Researcher: The site on this target, the competence protein ComFB from Gammaproteobacteria, is a mostly helical surface where acids, bases and greasy side chains lie close together. A binder has to cover the greasy parts without leaving charged groups buried and unpaired. Ours is a nanobody, numbered sequentially along its chain rather than by an antibody scheme.

The target sequence is: MISISNFYENLVIDQIGRTCEARQLNLDYDATQDIACLALNQLPPRYIRHTIDTIFYIPDEERASIDNAVADAVSNAIDKVTDNPR

The starting nanobody is: QVQLVEYGGGSVQAGGYLRLSCVASGSQFFAFNIGWYRQAPGKERELVASILANGITSYADSVKGRFTISRDNAKNTVYLQMNSLKPEDTAVYYCAATYFTDRTPHYWGQGTQVTVSS

Folding the sequences together gives this model.
Amino acid sequence: MISISNFYENLVIDQIGRTCEARQLNLDYDATQDIACLALNQLPPRYIRHTIDTIFYIPDEERASIDNAVADAVSNAIDKVTDNPR
Amino acid sequence: QVQLVEYGGGSVQAGGYLRLSCVASGSQFFAFNIGWYRQAPGKERELVASILANGITSYADSVKGRFTISRDNAKNTVYLQMNSLKPEDTAVYYCAATYFTDRTPHYWGQGTQVTVSS
């Protein structure tokens, strides 16, 4: 069985945690999963083997662009879920 | 903000088993990579096992096949099942929480003593 993951998965999960902490949001696990899906679907497809940590080999210029894209996607996803709860 | 509390430490004879728990306060548990570290007297703290927020696990060579890390996001808890314990496993065990983008843990528990006698 091949083991692959989306490059953004851990970045998105990390950003959701940080943003919820900063905004003092207490979302349940279902909501956090919905947010992760929405955020990942707004980000470009980028797949890796899950054992590779590409974050250490990314130039600083690319890193800022990635961080901004992740932050924006997560903020939009949180707003969508909190504005339109299931 | 986040507090981590370890449970389950104690004394056991070689070949025995223990199960450690790390219970986290705070709603950010789902975002943390959790690691179990240990420190024997006079030695540096070493990573024993880790579990990422997405469930991927990793182990130090010295414990592979004997220790199993797992997490329960509904209970904000990470477990370390320690089987086939050896005297060399004697240490204070700490759980630690790390955001994925941090290289070092952000939060630490107080530690729990594990003692394995011959």

Modeller: Every structure and outcome here is computed, and none is measured in an assay. Each mutant is built on the best design so far, the incumbent, and compared with it. Mutations are always in the nanobody.

Researcher: What does I56->L, in CDR2, do to binding?

Modeller: Predicted binding is essentially unchanged. Leucine just moves the branch point of a greasy side chain. Neither the starting design nor this mutant docks convincingly, so there are no dependable contacts to compare, and the start remains the incumbent.

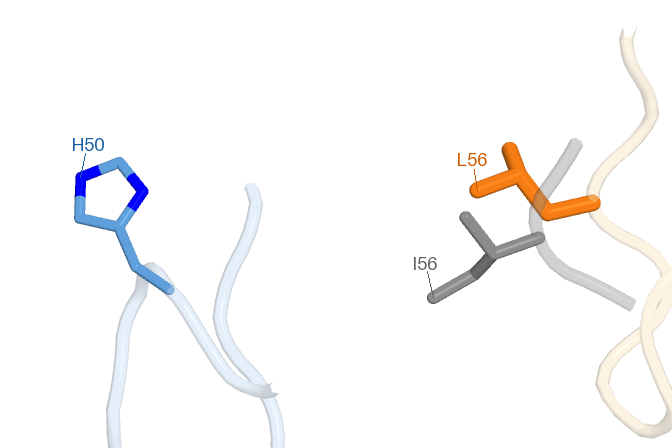
I56->L near target H50, with the old side chain gray, the new one orange and target residues blue, as in all the close-ups. The close-ups each come from a single predicted structure, whose polar contacts are dashed; some don't hold up in repeat predictions, and the text doesn't count them.

Researcher: S27->Y in CDR1: keep or toss?

Modeller: Either, as predicted binding is about the same. A large aromatic ring offers more surface than serine, but the nanobody's placement stays uncertain. The incumbent keeps S27.

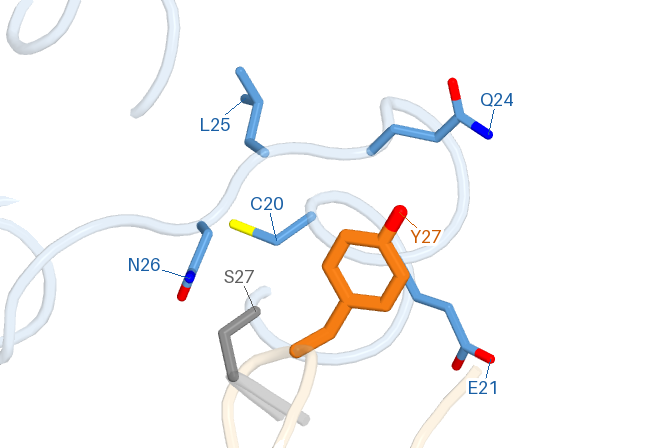
S27->Y with target C20, E21, Q24, L25 and N26.

Researcher: Is T101->S, in CDR3, a gain, a loss or neutral?

Modeller: Neutral in the prediction. Serine retains the hydroxyl and drops a methyl group. With no reliable docking before or after, this says little about what the position needs. T101 stays.

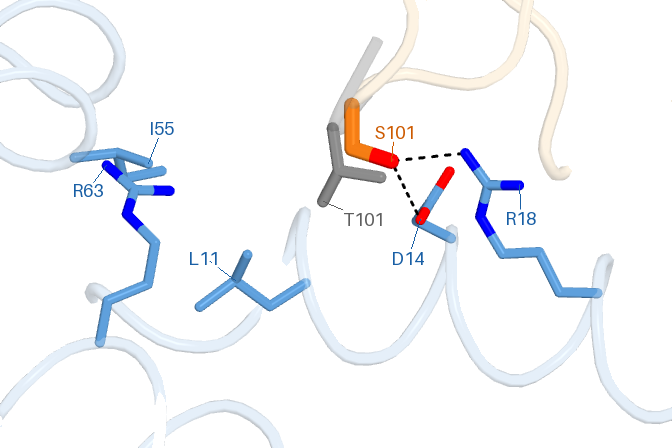
T101->S with target L11, D14, R18, I55 and R63.

Researcher: Is F30->L in CDR1, together with T101->V, likely to hurt the interaction?

Modeller: Yes, it is predicted to hurt. The mutant gives up an aromatic ring at one position and a hydroxyl at the other. Neither design has a trustworthy placement, so contacts cannot say which matters. Both mutations are dropped.

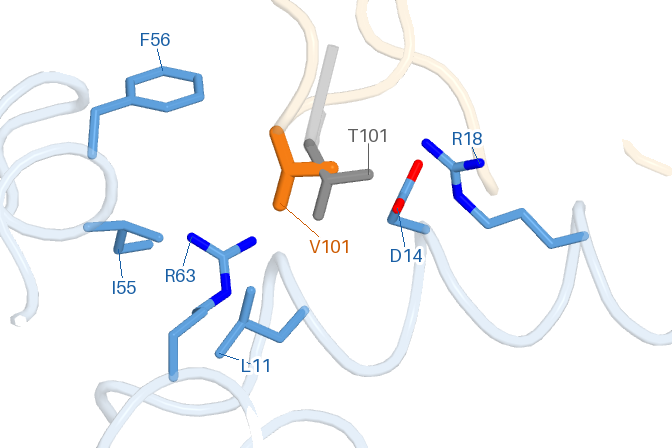
The T101->V mutation with target L11, D14, R18, I55, F56 and R63.

Researcher: What follows from L52->I in CDR2?

Modeller: No real change in predicted binding. The side chain is equally large and equally greasy, and the docking is still unresolved. The incumbent stands.

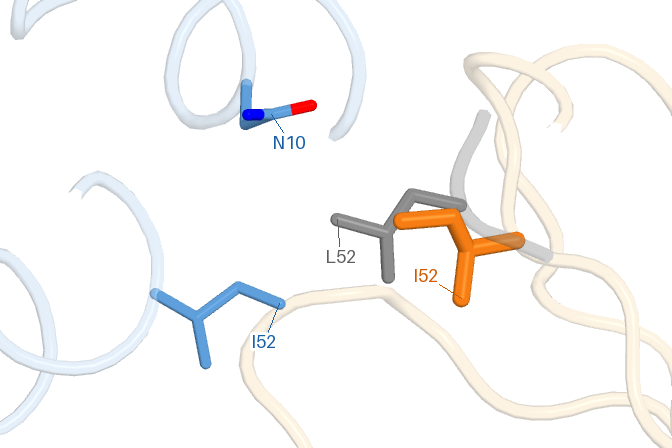
L52->I with target N10 and I52.

Researcher: Keep or toss Y99->R, in CDR3?

Modeller: Keep; predicted binding improves, and the nanobody now settles into a credible position. R99 forms a salt bridge with target E21 and lies against target R18, despite their shared positive charge. Arginine's long, charged side chain can pair with an acid in a way tyrosine cannot, which plausibly anchors the loop and outweighs that repulsion. This mutant becomes the incumbent.

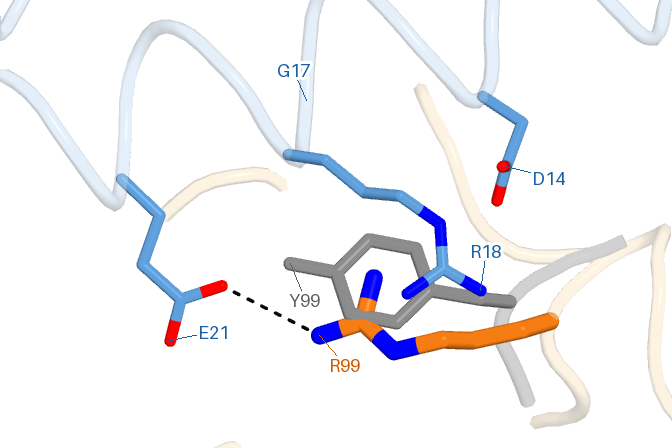
Y99->R with target D14, G17, R18 and E21.

Researcher: How would you label A53->P, in CDR2?

Modeller: As neutral for predicted binding. Alanine rests against target I13, and so does proline. The loop apparently accommodates the rigid ring without gaining a new partner, and the incumbent keeps A53.

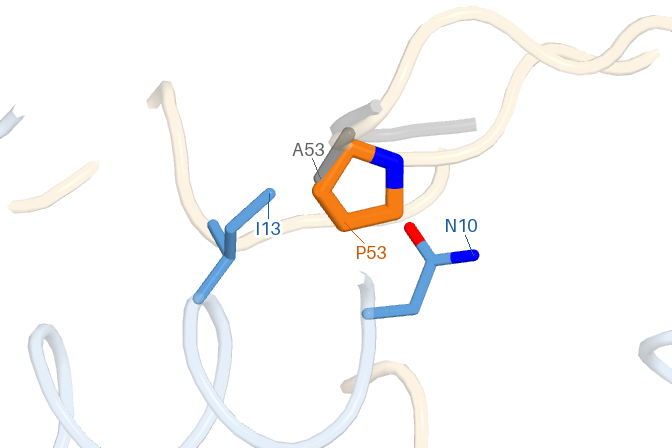
A53->P with target N10 and I13.

Researcher: Should we expect I56->N to do harm?

Modeller: No, modelled binding stays about the same. Isoleucine only grazes target S5 and T51, as does asparagine. A position so lightly engaged seems indifferent to whether it is greasy or polar. I56 stays.

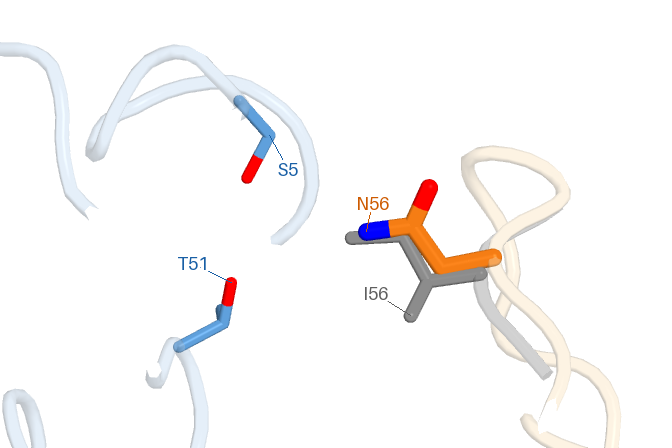
I56->N with target S5 and T51.

Researcher: What is the effect of L52->N combined with F100->N, in CDR3?

Modeller: Predicted binding becomes far weaker. In the incumbent, L52 sits against target N10 and I52, while F100 nestles among target N10, L11, T51 and I55. With two small amides there, the nanobody no longer docks reliably. Losing hydrophobic cover is a likely cause, though the blame cannot be divided between the mutations. Neither is retained.

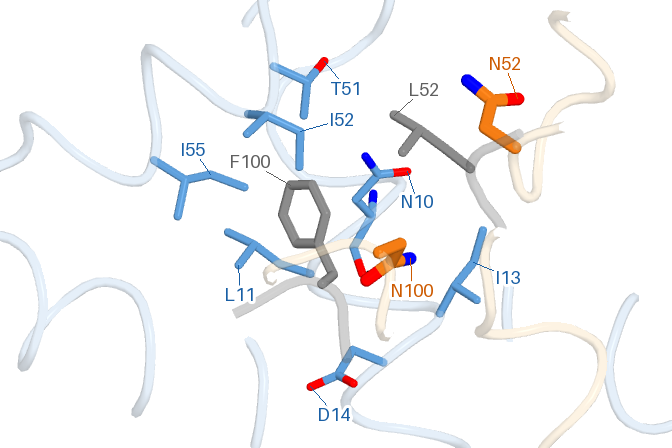
F100->N and L52->N with target N10, L11, I13, D14, T51, I52 and I55.

Researcher: F30->R with T101->I: keep or toss?

Modeller: Toss; predicted binding is much worse, and the docking becomes uncertain. F30 had covered target I13, I16, G17 and T32, a largely nonpolar patch that would poorly suit a charge. T101 had hydrogen-bonded to target R18, which isoleucine's side chain cannot do. Either loss could be responsible. The earlier F30->L and T101->V mutant also removed this ring and this hydroxyl, and also fared worse.

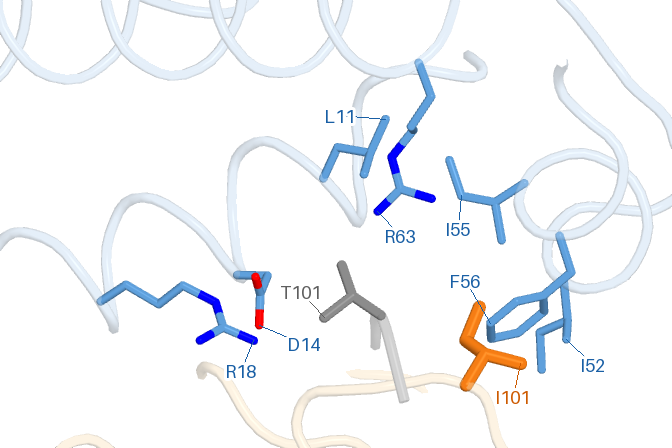
T101->I, with the mutant laid onto the earlier design's pose, beside target L11, D14, R18, I52, I55, F56 and R63.

Researcher: Gain, loss or neutral for F100->Y?

Modeller: A predicted gain. Tyrosine preserves the ring's contacts with target N10, L11, T51 and I55, also reaches target D14, and hydrogen-bonds to the backbone of target T51. Nearby, the nanobody's L52 now meets target T51, and its T101 meets target I55. The hydroxyl seems to add a polar attachment at no cost in hydrophobic cover. The incumbent now carries R99 and Y100.

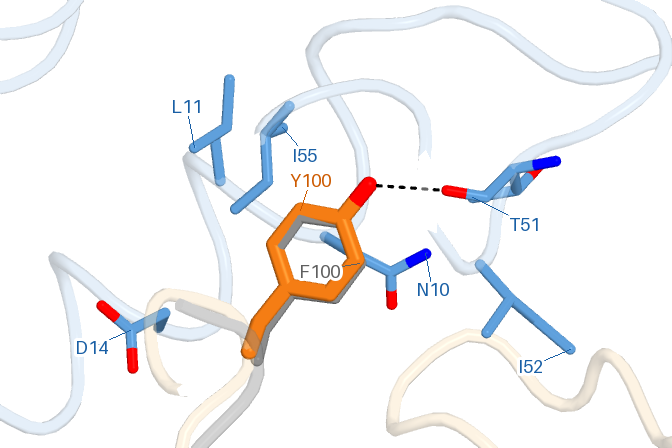
F100->Y with target N10, L11, D14, T51, I52 and I55.

Researcher: Is L52->Y plus Y100->L likely to weaken the interaction?

Modeller: Yes, severely, according to the prediction. The mutant has no dependable placement. L52 had fitted against target N10, T51 and I52, where tyrosine may be too bulky. Leucine at 100 remains greasy but has neither the flat ring nor the hydroxyl that reached the backbone of target T51. These explanations cannot be separated, and the incumbent stands.

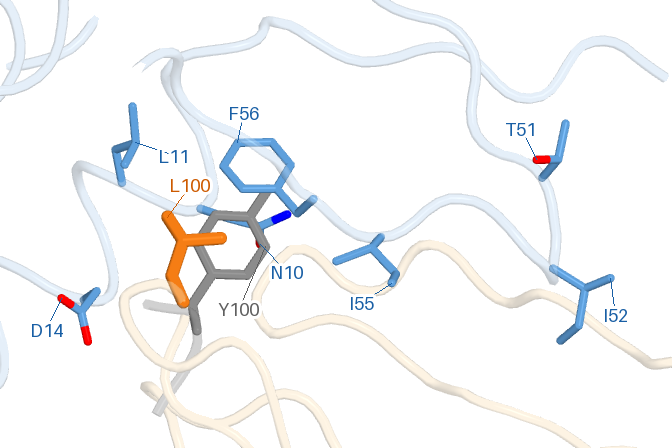
The Y100->L mutation with target N10, L11, D14, T51, I52, I55 and F56.

Researcher: What does I56->N do on this incumbent?

Modeller: It leaves predicted binding much as it was. Both side chains again only brush target S5 and T51. The nanobody's L52 loses touch with target T51 at no evident cost, suggesting that this contact is dispensable. The mutation is not carried forward.

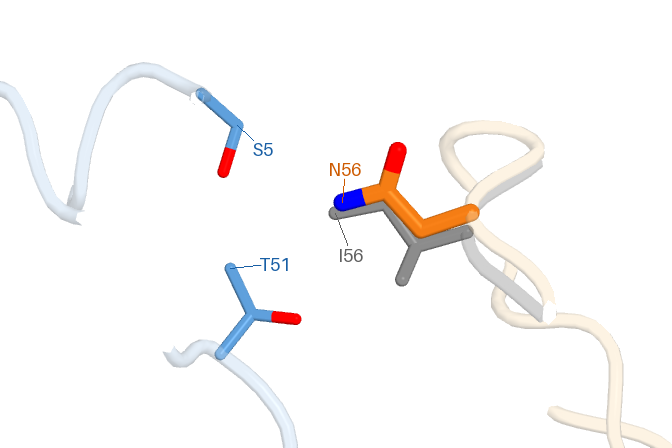
I56->N in the Y100 background, with target S5 and T51.

Researcher: Do we keep or toss R103->Y, in CDR3?

Modeller: Toss; modelled binding worsens. Arginine lies against target F56. Tyrosine touches both target F56 and I55, and the nanobody's I56 picks up target H50. However, L52 comes away from target T51 and I52, and Y100 loses its hydrogen bond to the target T51 backbone. The new ring may shift the nanobody, buying local contact at the expense of the fit elsewhere.

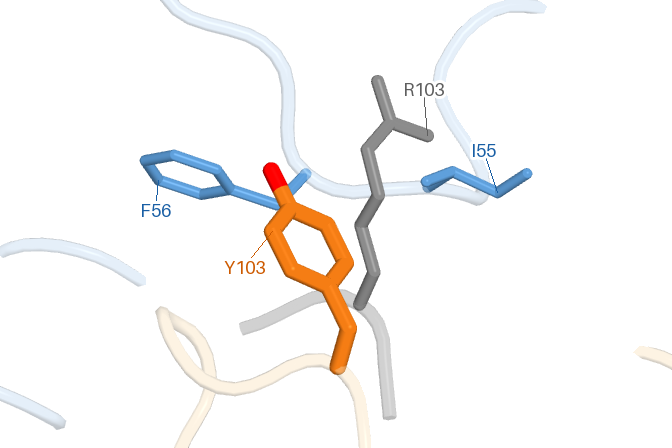
R103->Y with target I55 and F56.

Researcher: Which label fits A53->P together with D102->E, in CDR3?

Modeller: Gain, in the prediction. P53 rests on target I13 just as alanine did. D102 skimmed target F56, and the longer E102 skims target R18 as well. The nanobody's I56 gains target H50, while L52 loses target T51, and R99 loses both its packing against target R18 and a salt bridge it had with target D14.

These contacts do not readily explain the improvement. A stiffer CDR2 or an acid nearer target R18 might help, but A53->P alone was neutral on an earlier incumbent and D102->E has no separate test. Both mutations enter the new incumbent.

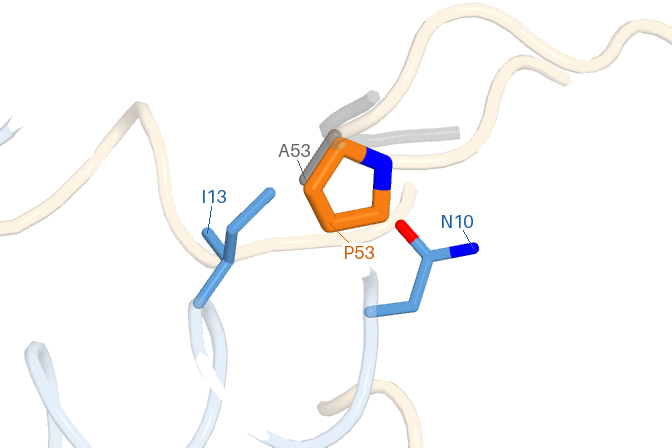
The A53->P mutation with target N10 and I13.

Researcher: Would L52->Y with N54->H, both in CDR2, be expected to hurt?

Modeller: Yes, predicted binding falls sharply and the docking is no longer credible. N54 had hydrogen-bonded to target E9 and N10, with its backbone also bonding to that N10, while L52 lay against target N10 and I52. Histidine may not reproduce the amide's geometry, and tyrosine may crowd the same spot. Both mutants containing L52->Y do badly, but each has a second mutation, so the cause remains open. The incumbent is unchanged.

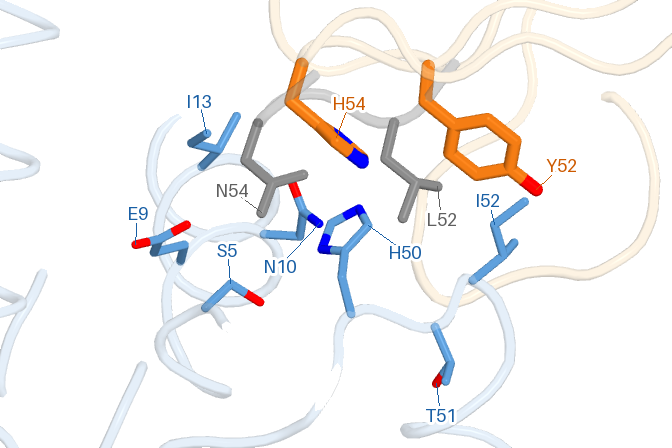
N54->H and L52->Y with target S5, E9, N10, I13, H50, T51 and I52.

Researcher: What consequence does Y100->E have?

Modeller: Binding is predicted to become much weaker. In this incumbent, Y100 contacts target N10, L11, D14 and I55, and its hydrogen bond now goes to target H50. Glutamate retains only target N10 and D14. It leaves the greasy residues behind and brings a negative charge beside an acid, both probably costly. As a single mutation, it ties the loss directly to position 100. Y100 stays.

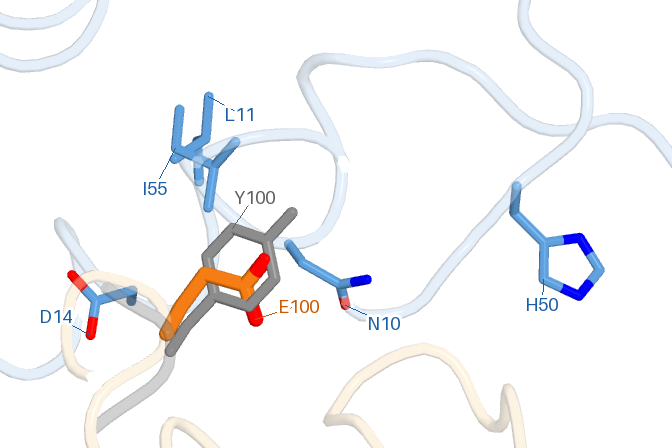
Y100->E with target N10, L11, D14, H50 and I55.

Researcher: T101->S with E102->Y: keep or toss?

Modeller: Toss; computed binding is far worse. T101's hydrogen bond to target R18 disappears, and serine makes only glancing contact with target I55, F56 and R63. Y102 skims target R18 and F56 much as glutamate did, but without the negative charge. The loop may therefore lose its hold on that arginine, though neither mutation can be singled out. T101->S was neutral earlier, but in a design with no settled docking to disturb.

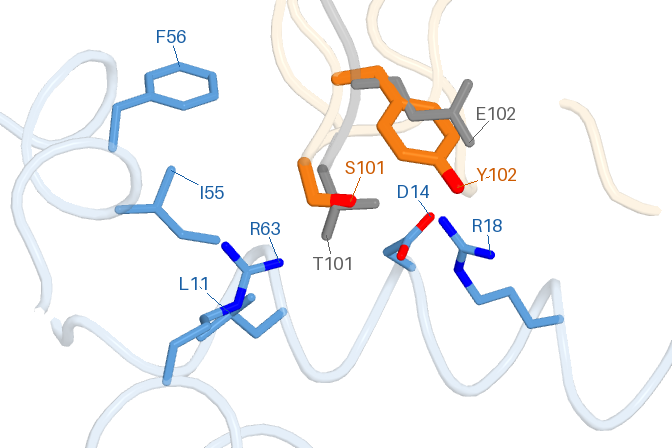
T101->S and E102->Y with target L11, D14, R18, I55, F56 and R63.

Researcher: Which design is best overall?

Modeller: The incumbent carrying A53->P, Y99->R, F100->Y and D102->E. Its predicted binding is far better than the start's, although the modelled interface is only moderately certain.

Its sequence is: QVQLVEYGGGSVQAGGYLRLSCVASGSQFFAFNIGWYRQAPGKERELVASILPNGITSYADSVKGRFTISRDNAKNTVYLQMNSLKPEDTAVYYCAATRYTERTPHYWGQGTQVTVSS

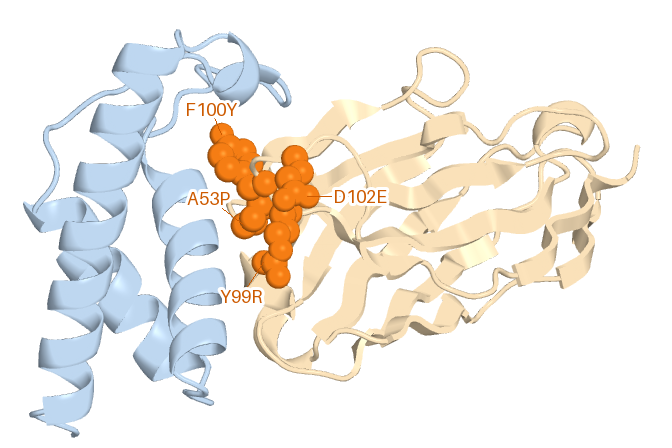
The whole final complex, with the target pale blue, the nanobody pale orange and the side chains that differ from the start shown as orange spheres.

Researcher: What does this target want from a binder?

Modeller: The clearest preferences in the predictions are in CDR3. They favor arginine at 99, paired with target E21, and an aromatic ring at 100, covering target L11 and I55. Tyrosine does best there, probably because it also offers a hydrogen bond. Arginine is preferred to tyrosine at 103, against target F56.

Other preferences are less certain because they rest on paired mutations. The predictions favor keeping F30 over target I13 and I16, a medium-sized greasy side chain at 52 against target I52, N54 bonded to target E9 and N10, and T101 bonded to target R18. P53 and E102 are favored as a pair. Position 56 tolerates a polar replacement.

The modelled interface also includes the nanobody's Q28, against target G17 and E21 and bonded to the backbone of target L25, its A31 against target I13, and its framework N73, bonded to target Y29. No mutant probes those positions.

The predictions argue against an acid at 100 beside target D14, against combinations that put charged or small polar groups over the greasy patches, and against added bulk that disrupts neighboring contacts. They favor a binder that covers the nonpolar surface and supplies well-placed polar partners around it.